Substitutions in a nanobody designed against a peptidase M15A domain

The target was a peptidase M15A C-terminal domain-containing protein: MHYTEARWSGKWPNFTPKEIACKCCGEIVVDEEGMDALQRLRDMWGEPLVINSGHRCFRHNKEVGGVAHSQHLTLAFDVRMPKERHEAFIKLARKCGFRGIGHWDYENFVHLDMGPEREW

The starting nanobody, numbered sequentially along its chain, was: QVQLQESGGGLVQAGGSLRLSCAASGSVSSIYLAGWYRQAPGKEREFVAAIYWNGKTYYADSVKGRFTISRDNAKNTVYLQMNSLKPEDTAVYYCAVQSAANRKKSYWGQGTQVTVSS

Folding the sequences together gives this model.
Amino acid sequence: MHYTEARWSGKWPNFTPKEIACKCCGEIVVDEEGMDALQRLRDMWGEPLVINSGHRCFRHNKEVGGVAHSQHLTLAFDVRMPKERHEAFIKLARKCGFRGIGHWDYENFVHLDMGPEREW
Amino acid sequence: QVQLQESGGGLVQAGGSLRLSCAASGSVSSIYLAGWYRQAPGKEREFVAAIYWNGKTYYADSVKGRFTISRDNAKNTVYLQMNSLKPEDTAVYYCAVQSAANRKKSYWGQGTQVTVSS
């Protein structure tokens, strides 16, 4: 799916395609449900979000040790977030529509995706 | 520059009600999103409620059914009606606004104290 700069910034003004692109090749995969949830989360969190990782192409996902069914192969978000803020952040993320939330073993980020409901 | 002025805080008995107001002035064209947040001593600031330009609202689970966010676009003012107040609602309440002209920037008020005694 292709988005003009105007259409993208009209829908998701706080994020750029580059921020969610695969870091190895620049491939962009857009999931509108996921992007809408991310924008709501940014809106309601009230502070800028730093996206450590968005989409990963198959090669990059394998290189970083991602599982074969990783939600990053479509679109997921690893959002920079210090551990002490995880509880507040994930409560809001659920309200915004995220269903997959990984945070227990992470010190400096939270994983968010629109896949099956699960927390780890 | 946008200036936000909260008002309506104070001391109230448990079970009582308060209405907070947040008036936006200055270079604001229109409010795209407004929200209320609260921070109790020693705790992280937490989300309370938000209202979008189209009237869509969101509430924290802890206040849903007791608090109502609303807005008056002509006055660039946002309200939080707080009913059935509990001691755990005690906090400084902050208003935050994003204008339609620049959705990347959030403006924050200075806060208003709400104290609920048992």

All structures and binding effects described here came from computation rather than measurement.

1. The first variant changed S to H at position 106 in CDR3, where serine only grazed target R42 and G46. Predicted binding was much stronger. H106 packed against target D43 and G46 and hydrogen-bonded to the D43 backbone, while binder Q98 gained a hydrogen bond to D43. The larger polar ring probably bridged a gap that serine had left open. This variant became the template, the design on which further substitutions were made.

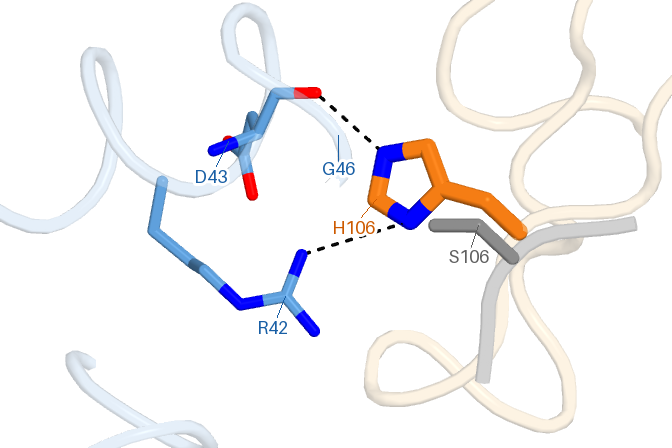
S to H at position 106 near target R42, D43 and G46, with the old side chain gray, the new one orange and target residues blue. The close-ups each come from a single predicted structure, whose polar contacts are dashed; some don't hold up in repeat predictions, and the text doesn't count them.

2. Next came Y to F at position 58 in CDR2 and Q to T at position 98 in CDR3. Y58 had rested on target M44, and Q98 had hydrogen-bonded to target D43. Predicted binding was essentially unchanged, and the template stayed. F58 kept the packing while T98 made no lasting contact, suggesting that neither the tyrosine hydroxyl nor the glutamine's bond was essential.

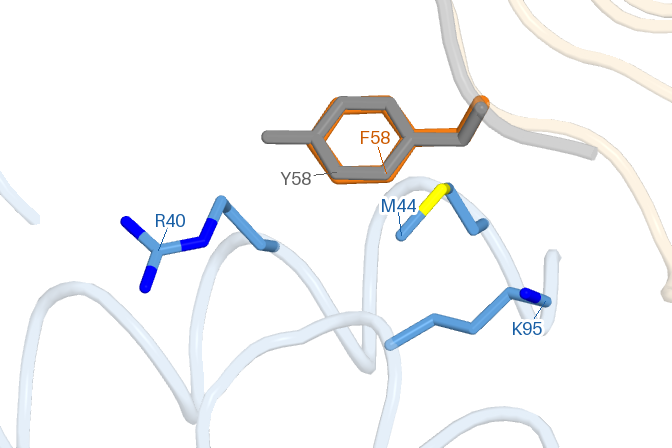
Y to F at position 58, with target R40, M44 and K95.

3. This variant combined Y to N at position 52 in CDR2 with H to N at position 106. Both old rings had packed on target D43 and hydrogen-bonded to it. The pair was predicted to weaken binding greatly and was dropped. No reliable binding pose emerged, perhaps because the small amides could not cover the same surface.

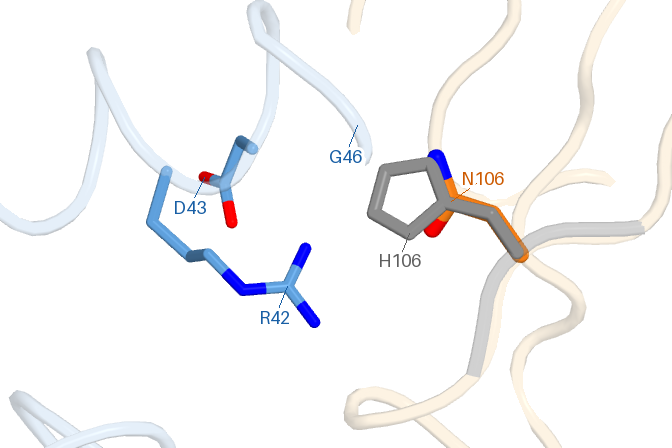
H to N at position 106, overlaid on the template's pose, with target R42, D43 and G46.

4. Y to L at position 32 in CDR1 accompanied Y to H at position 52. Y32 had only brushed target D43, whereas Y52 packed and hydrogen-bonded there. These substitutions were expected to hurt badly and were not kept. The complex could not be placed with confidence. Histidine may have been too small and polar at 52, though L32 could have contributed.

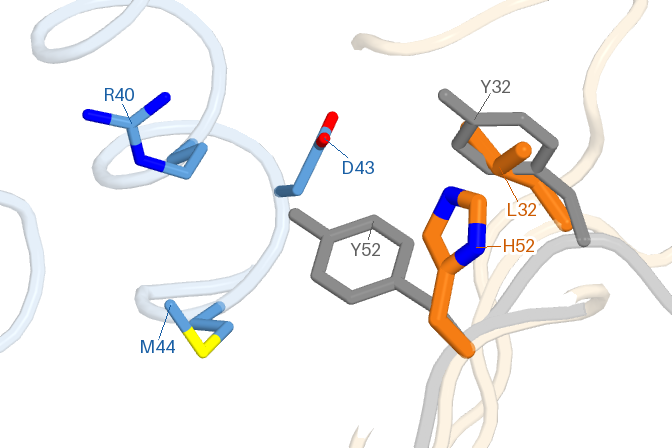
Y to H at position 52 and Y to L at position 32, overlaid on the template's pose, with target R40, D43 and M44.

5. Y to F at position 52 was paired with K to R at position 104 in CDR3. Y52 had engaged target D43, and the K104 backbone had bonded to target R42. Predicted binding was improved, making this the new template. F52 gave up the hydrogen bond but packed on both D43 and M44, and R104 added a bond to the target P13 backbone. A nonpolar ring plausibly suited the methionine, although either substitution could have supplied the gain.

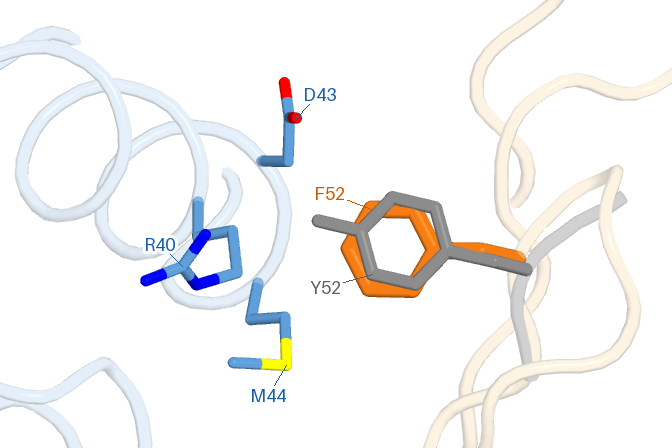
Y to F at position 52, with target R40, D43 and M44.

6. The next substitutions were Y to D at position 32 and Y to P at position 58. Y32 had scarcely met target D43, while Y58 lay against target R40 and M44. The combination was predicted to be very harmful and was discarded. With no dependable pose, the cause was uncertain: proline removed a packing ring and may have distorted the strand, while aspartate could have repelled D43.

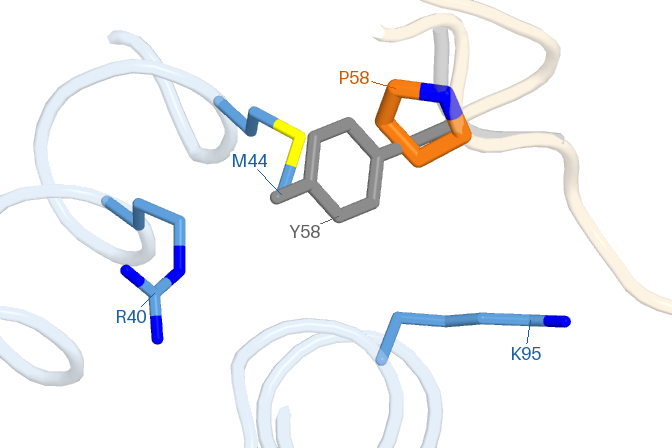
Y to P at position 58, overlaid on the template's pose, with target R40, M44 and K95.

7. L to F at position 33 in CDR1 came with Q to K at position 98. L33 had packed on target D43 and M44, and Q98 had packed and hydrogen-bonded with D43. Together they were predicted to strengthen binding, and both entered the template. F33 covered the same two residues. K98 formed a salt bridge with D43 and a hydrogen bond to target N14, despite lying near the positive target R42. Binder R103 lost its own salt bridge to D43 and bonded to the target G10 backbone. The broader ring, the repositioned charge or both may have helped.

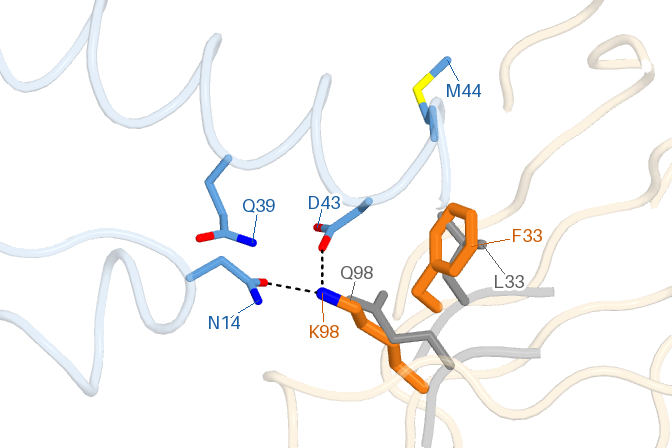
Q to K at position 98 and L to F at position 33, with target N14, Q39, D43 and M44.

8. This variant carried Y to S at position 59 in CDR2 and R to V at position 104. The Y59 backbone had bonded to target K95. R104 had packed on target P13, bonded to its backbone, and used its own backbone to bond to target N14. The pair was predicted to be harmless, and the template stood. Only the hydrogen bond to P13 disappeared, probably because main-chain bonds and modest packing could survive a change of side chain.

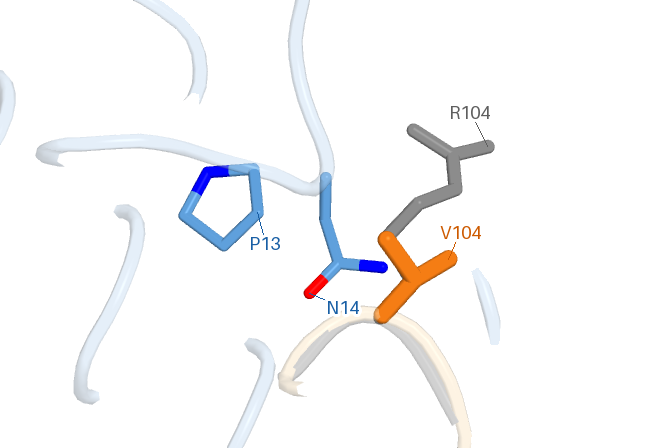
R to V at position 104, with target P13 and N14.

9. F to L at position 33 was combined with F to I at position 52. Both rings had lain on target D43 and M44, with F52 also reaching target R40. Predicted binding was sharply reduced, so both phenylalanines stayed. L33 retained only D43, and I52 had no stable contact. Since earlier templates had tolerated L33, the likelier problem was that branched isoleucine lacked a ring's reach.

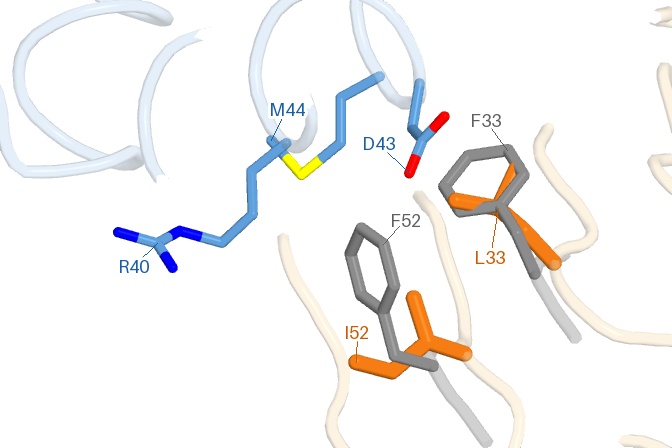
F to L at position 33 and F to I at position 52, with target R40, D43 and M44.

10. F to N at position 33 and Y to Q at position 58 replaced two rings that touched target M44. F33 had also contacted target D43, and Y58 target K95. Predicted binding was far weaker, and the variant was set aside. It had no convincing pose, plausibly because polar amides made poor partners for methionine.

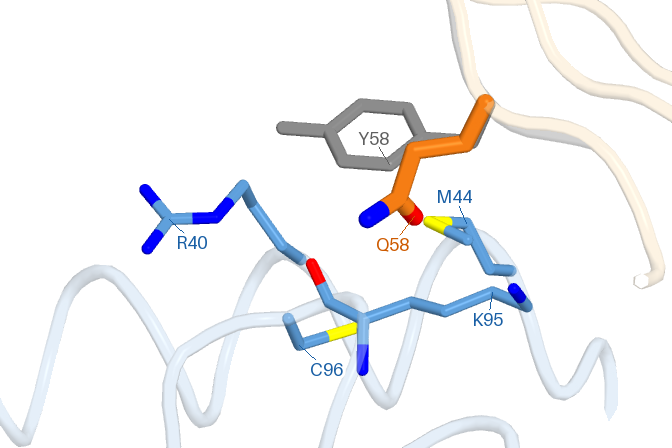
Y to Q at position 58, overlaid on the template's pose, with target R40, M44, K95 and C96.

11. Y to I at position 59 joined R to K at position 104, at the sites touching target K95 and target P13 and N14, respectively. The substitutions were expected neither to help nor to hurt, and were not adopted. Both residues kept their main-chain bonds, and K104 still packed on P13. Arginine's extra hydrogen bond again seemed dispensable.

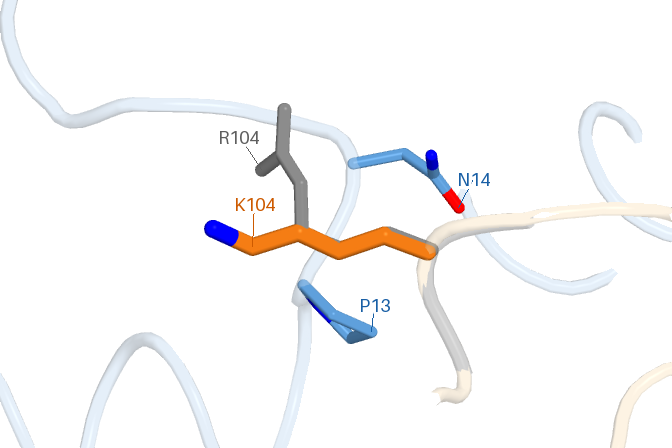
R to K at position 104, with target P13 and N14.

12. W to S at position 53 in CDR2 was tried alongside R to K at position 104. W53 had no persistent target contact, while R104 lay against target P13 and N14. Predicted binding was about the same, leaving the template in place. S53 also stayed clear of the target, and K104 behaved as before. Position 53 apparently lay outside the interface.

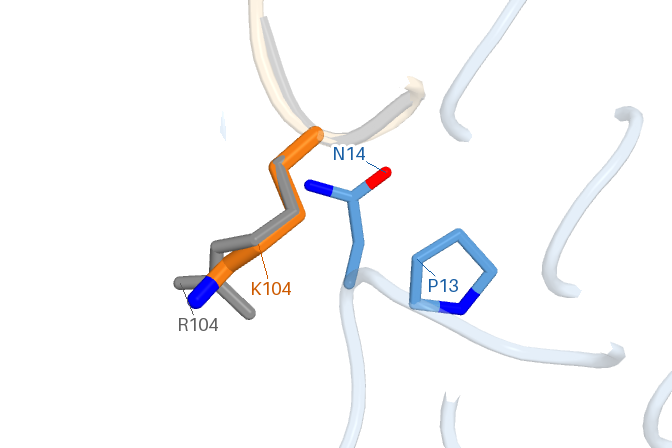
R to K at position 104, beside target P13 and N14.

13. H to A at position 106 removed a ring that packed on target R42, D43 and G46 and hydrogen-bonded to the first two. This was predicted to be harmless, though the template kept H106. A106 made no lasting contact, and binder Y37 gained a bond to the D43 backbone. The contacts did not explain why so little changed after histidine's early benefit. Perhaps F33, F52 and K98 now held this region well enough.

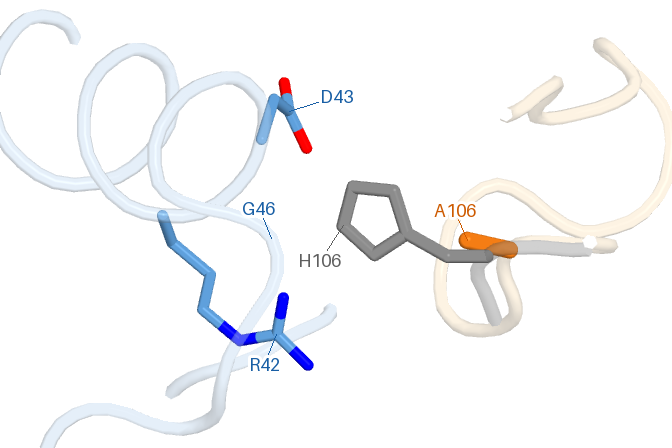
H to A at position 106, with target R42, D43 and G46.

14. F to W at position 33 came with R to V at position 103 in CDR3. F33 had covered target D43 and M44, and R103 had packed on target P13 and bonded to the target G10 backbone. The pair was expected to hurt greatly and was rejected. The nanobody shifted, neither new residue held a contact, and binder E44 lost its salt bridge to target R85. Tryptophan may have been too bulky, or arginine may have anchored the loop.

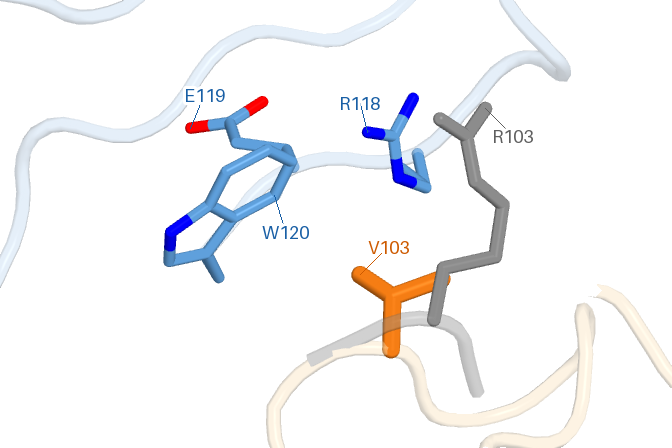
R to V at position 103, with the template overlaid on the variant's pose near target R118, E119 and W120.

15. Y to F at position 58 was tried alone, at a ring that packed on target M44 and K95. Predicted binding was effectively unchanged, and Y58 remained. F58 preserved both contacts, indicating that the hydroxyl added little.

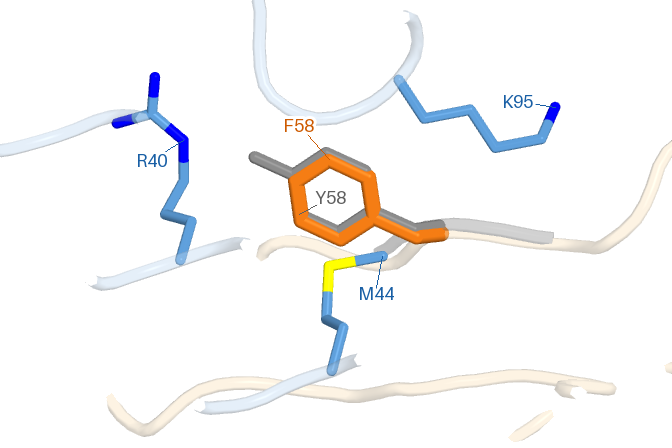
Y to F at position 58, beside target R40, M44 and K95.

16. Y to V at position 32 accompanied F to Y at position 33. Y32 had skimmed target D43, and F33 had packed on D43 and M44. These substitutions were predicted to weaken binding severely and were not retained. The nanobody adopted a different pose, with Y33 against target K83 and W104 and V32 just reaching target D105. The added hydroxyl may have fitted poorly at the original site, although losing Y32 could also have mattered.

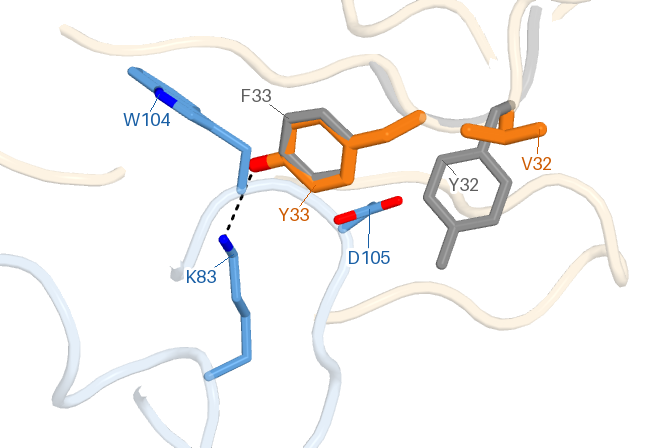
F to Y at position 33 and Y to V at position 32, with the template overlaid on the variant's pose near target K83, W104 and D105.

17. Y to K at position 58 was paired with R to K at position 104. Y58 had packed on target M44 and K95, and R104 had contacted target P13 and N14. Predicted binding was greatly reduced, so the template stayed. No trustworthy pose was found. Because K104 had been tolerated twice, K58 was the probable cause, removing a ring and placing positive charge near target R40 and K95.

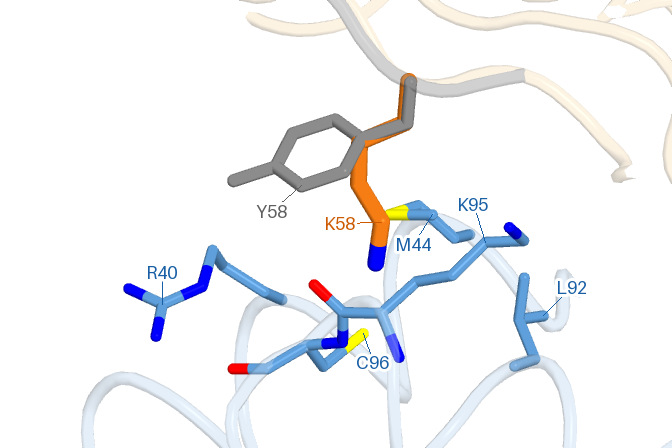
Y to K at position 58, overlaid on the template's pose, with target R40, M44, L92, K95 and C96.

18. Y to P at position 32 came with Y to W at position 58. Y32 had lightly touched target D43, while Y58 rested on target M44 and K95. The pair was predicted to be harmful and was dropped. W58 packed on target R40 and M44 but lost K95, and P32 had no stable contact. The larger ring may have fitted less well, or proline may have disturbed CDR1.

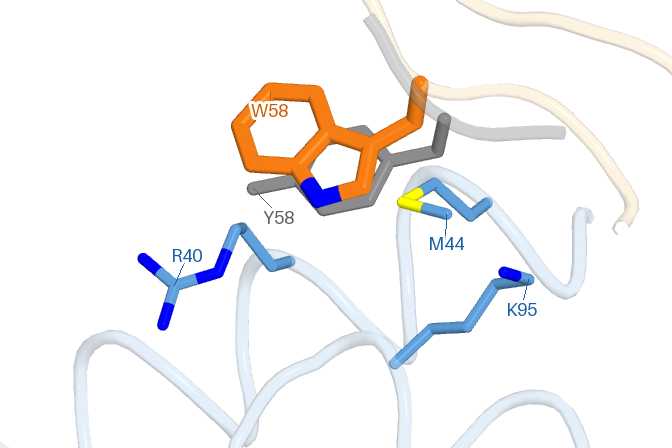
Y to W at position 58, with target R40, M44 and K95.

The best design overall was variant 7, carrying F33, F52, K98, R104 and H106. It had a confidently modelled interface and much stronger predicted binding than the starting nanobody.

Its sequence was: QVQLQESGGGLVQAGGSLRLSCAASGSVSSIYFAGWYRQAPGKEREFVAAIFWNGKTYYADSVKGRFTISRDNAKNTVYLQMNSLKPEDTAVYYCAVKSAANRRKHYWGQGTQVTVSS

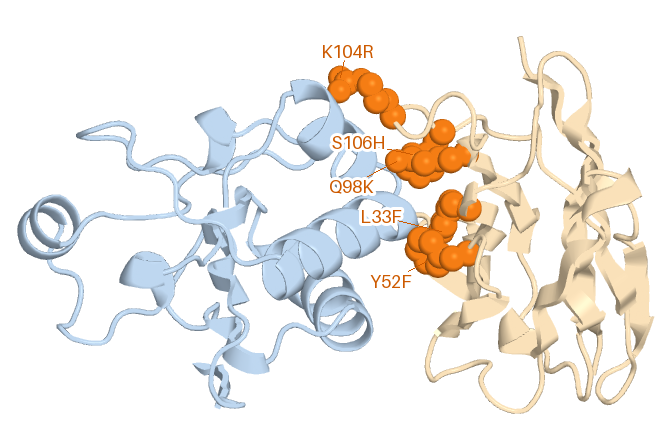
The final complex, with the target pale blue, the binder pale orange and side chains differing from the start as orange spheres.

The predictions favored a binder that surrounded the target's helical D43 and M44 with rings: phenylalanine at 33 and 52, and tyrosine or phenylalanine at 58. Framework Y37 and F47 also packed on M44. Lysine at 98 complemented D43, and binder E44 and D61 paired with target R85 and K95, although none of these charges was tested alone. Histidine at 106 helped early but later appeared dispensable. Positions 53, 59 and 104 tolerated different side chains, the last two probably because their hydrogen bonds came largely from the backbone.

The predictions disfavored swapping the rings at 33, 52 and 58 for smaller, polar or charged side chains, as well as tryptophan or tyrosine at 33 and possibly tryptophan at 58. Every variant replacing Y32 or R103 also had weaker predicted binding, but each altered one of those rings too, so the two residues' own importance remained unresolved. The most consistent modelled preference was for six-membered aromatic rings fitted closely around target M44.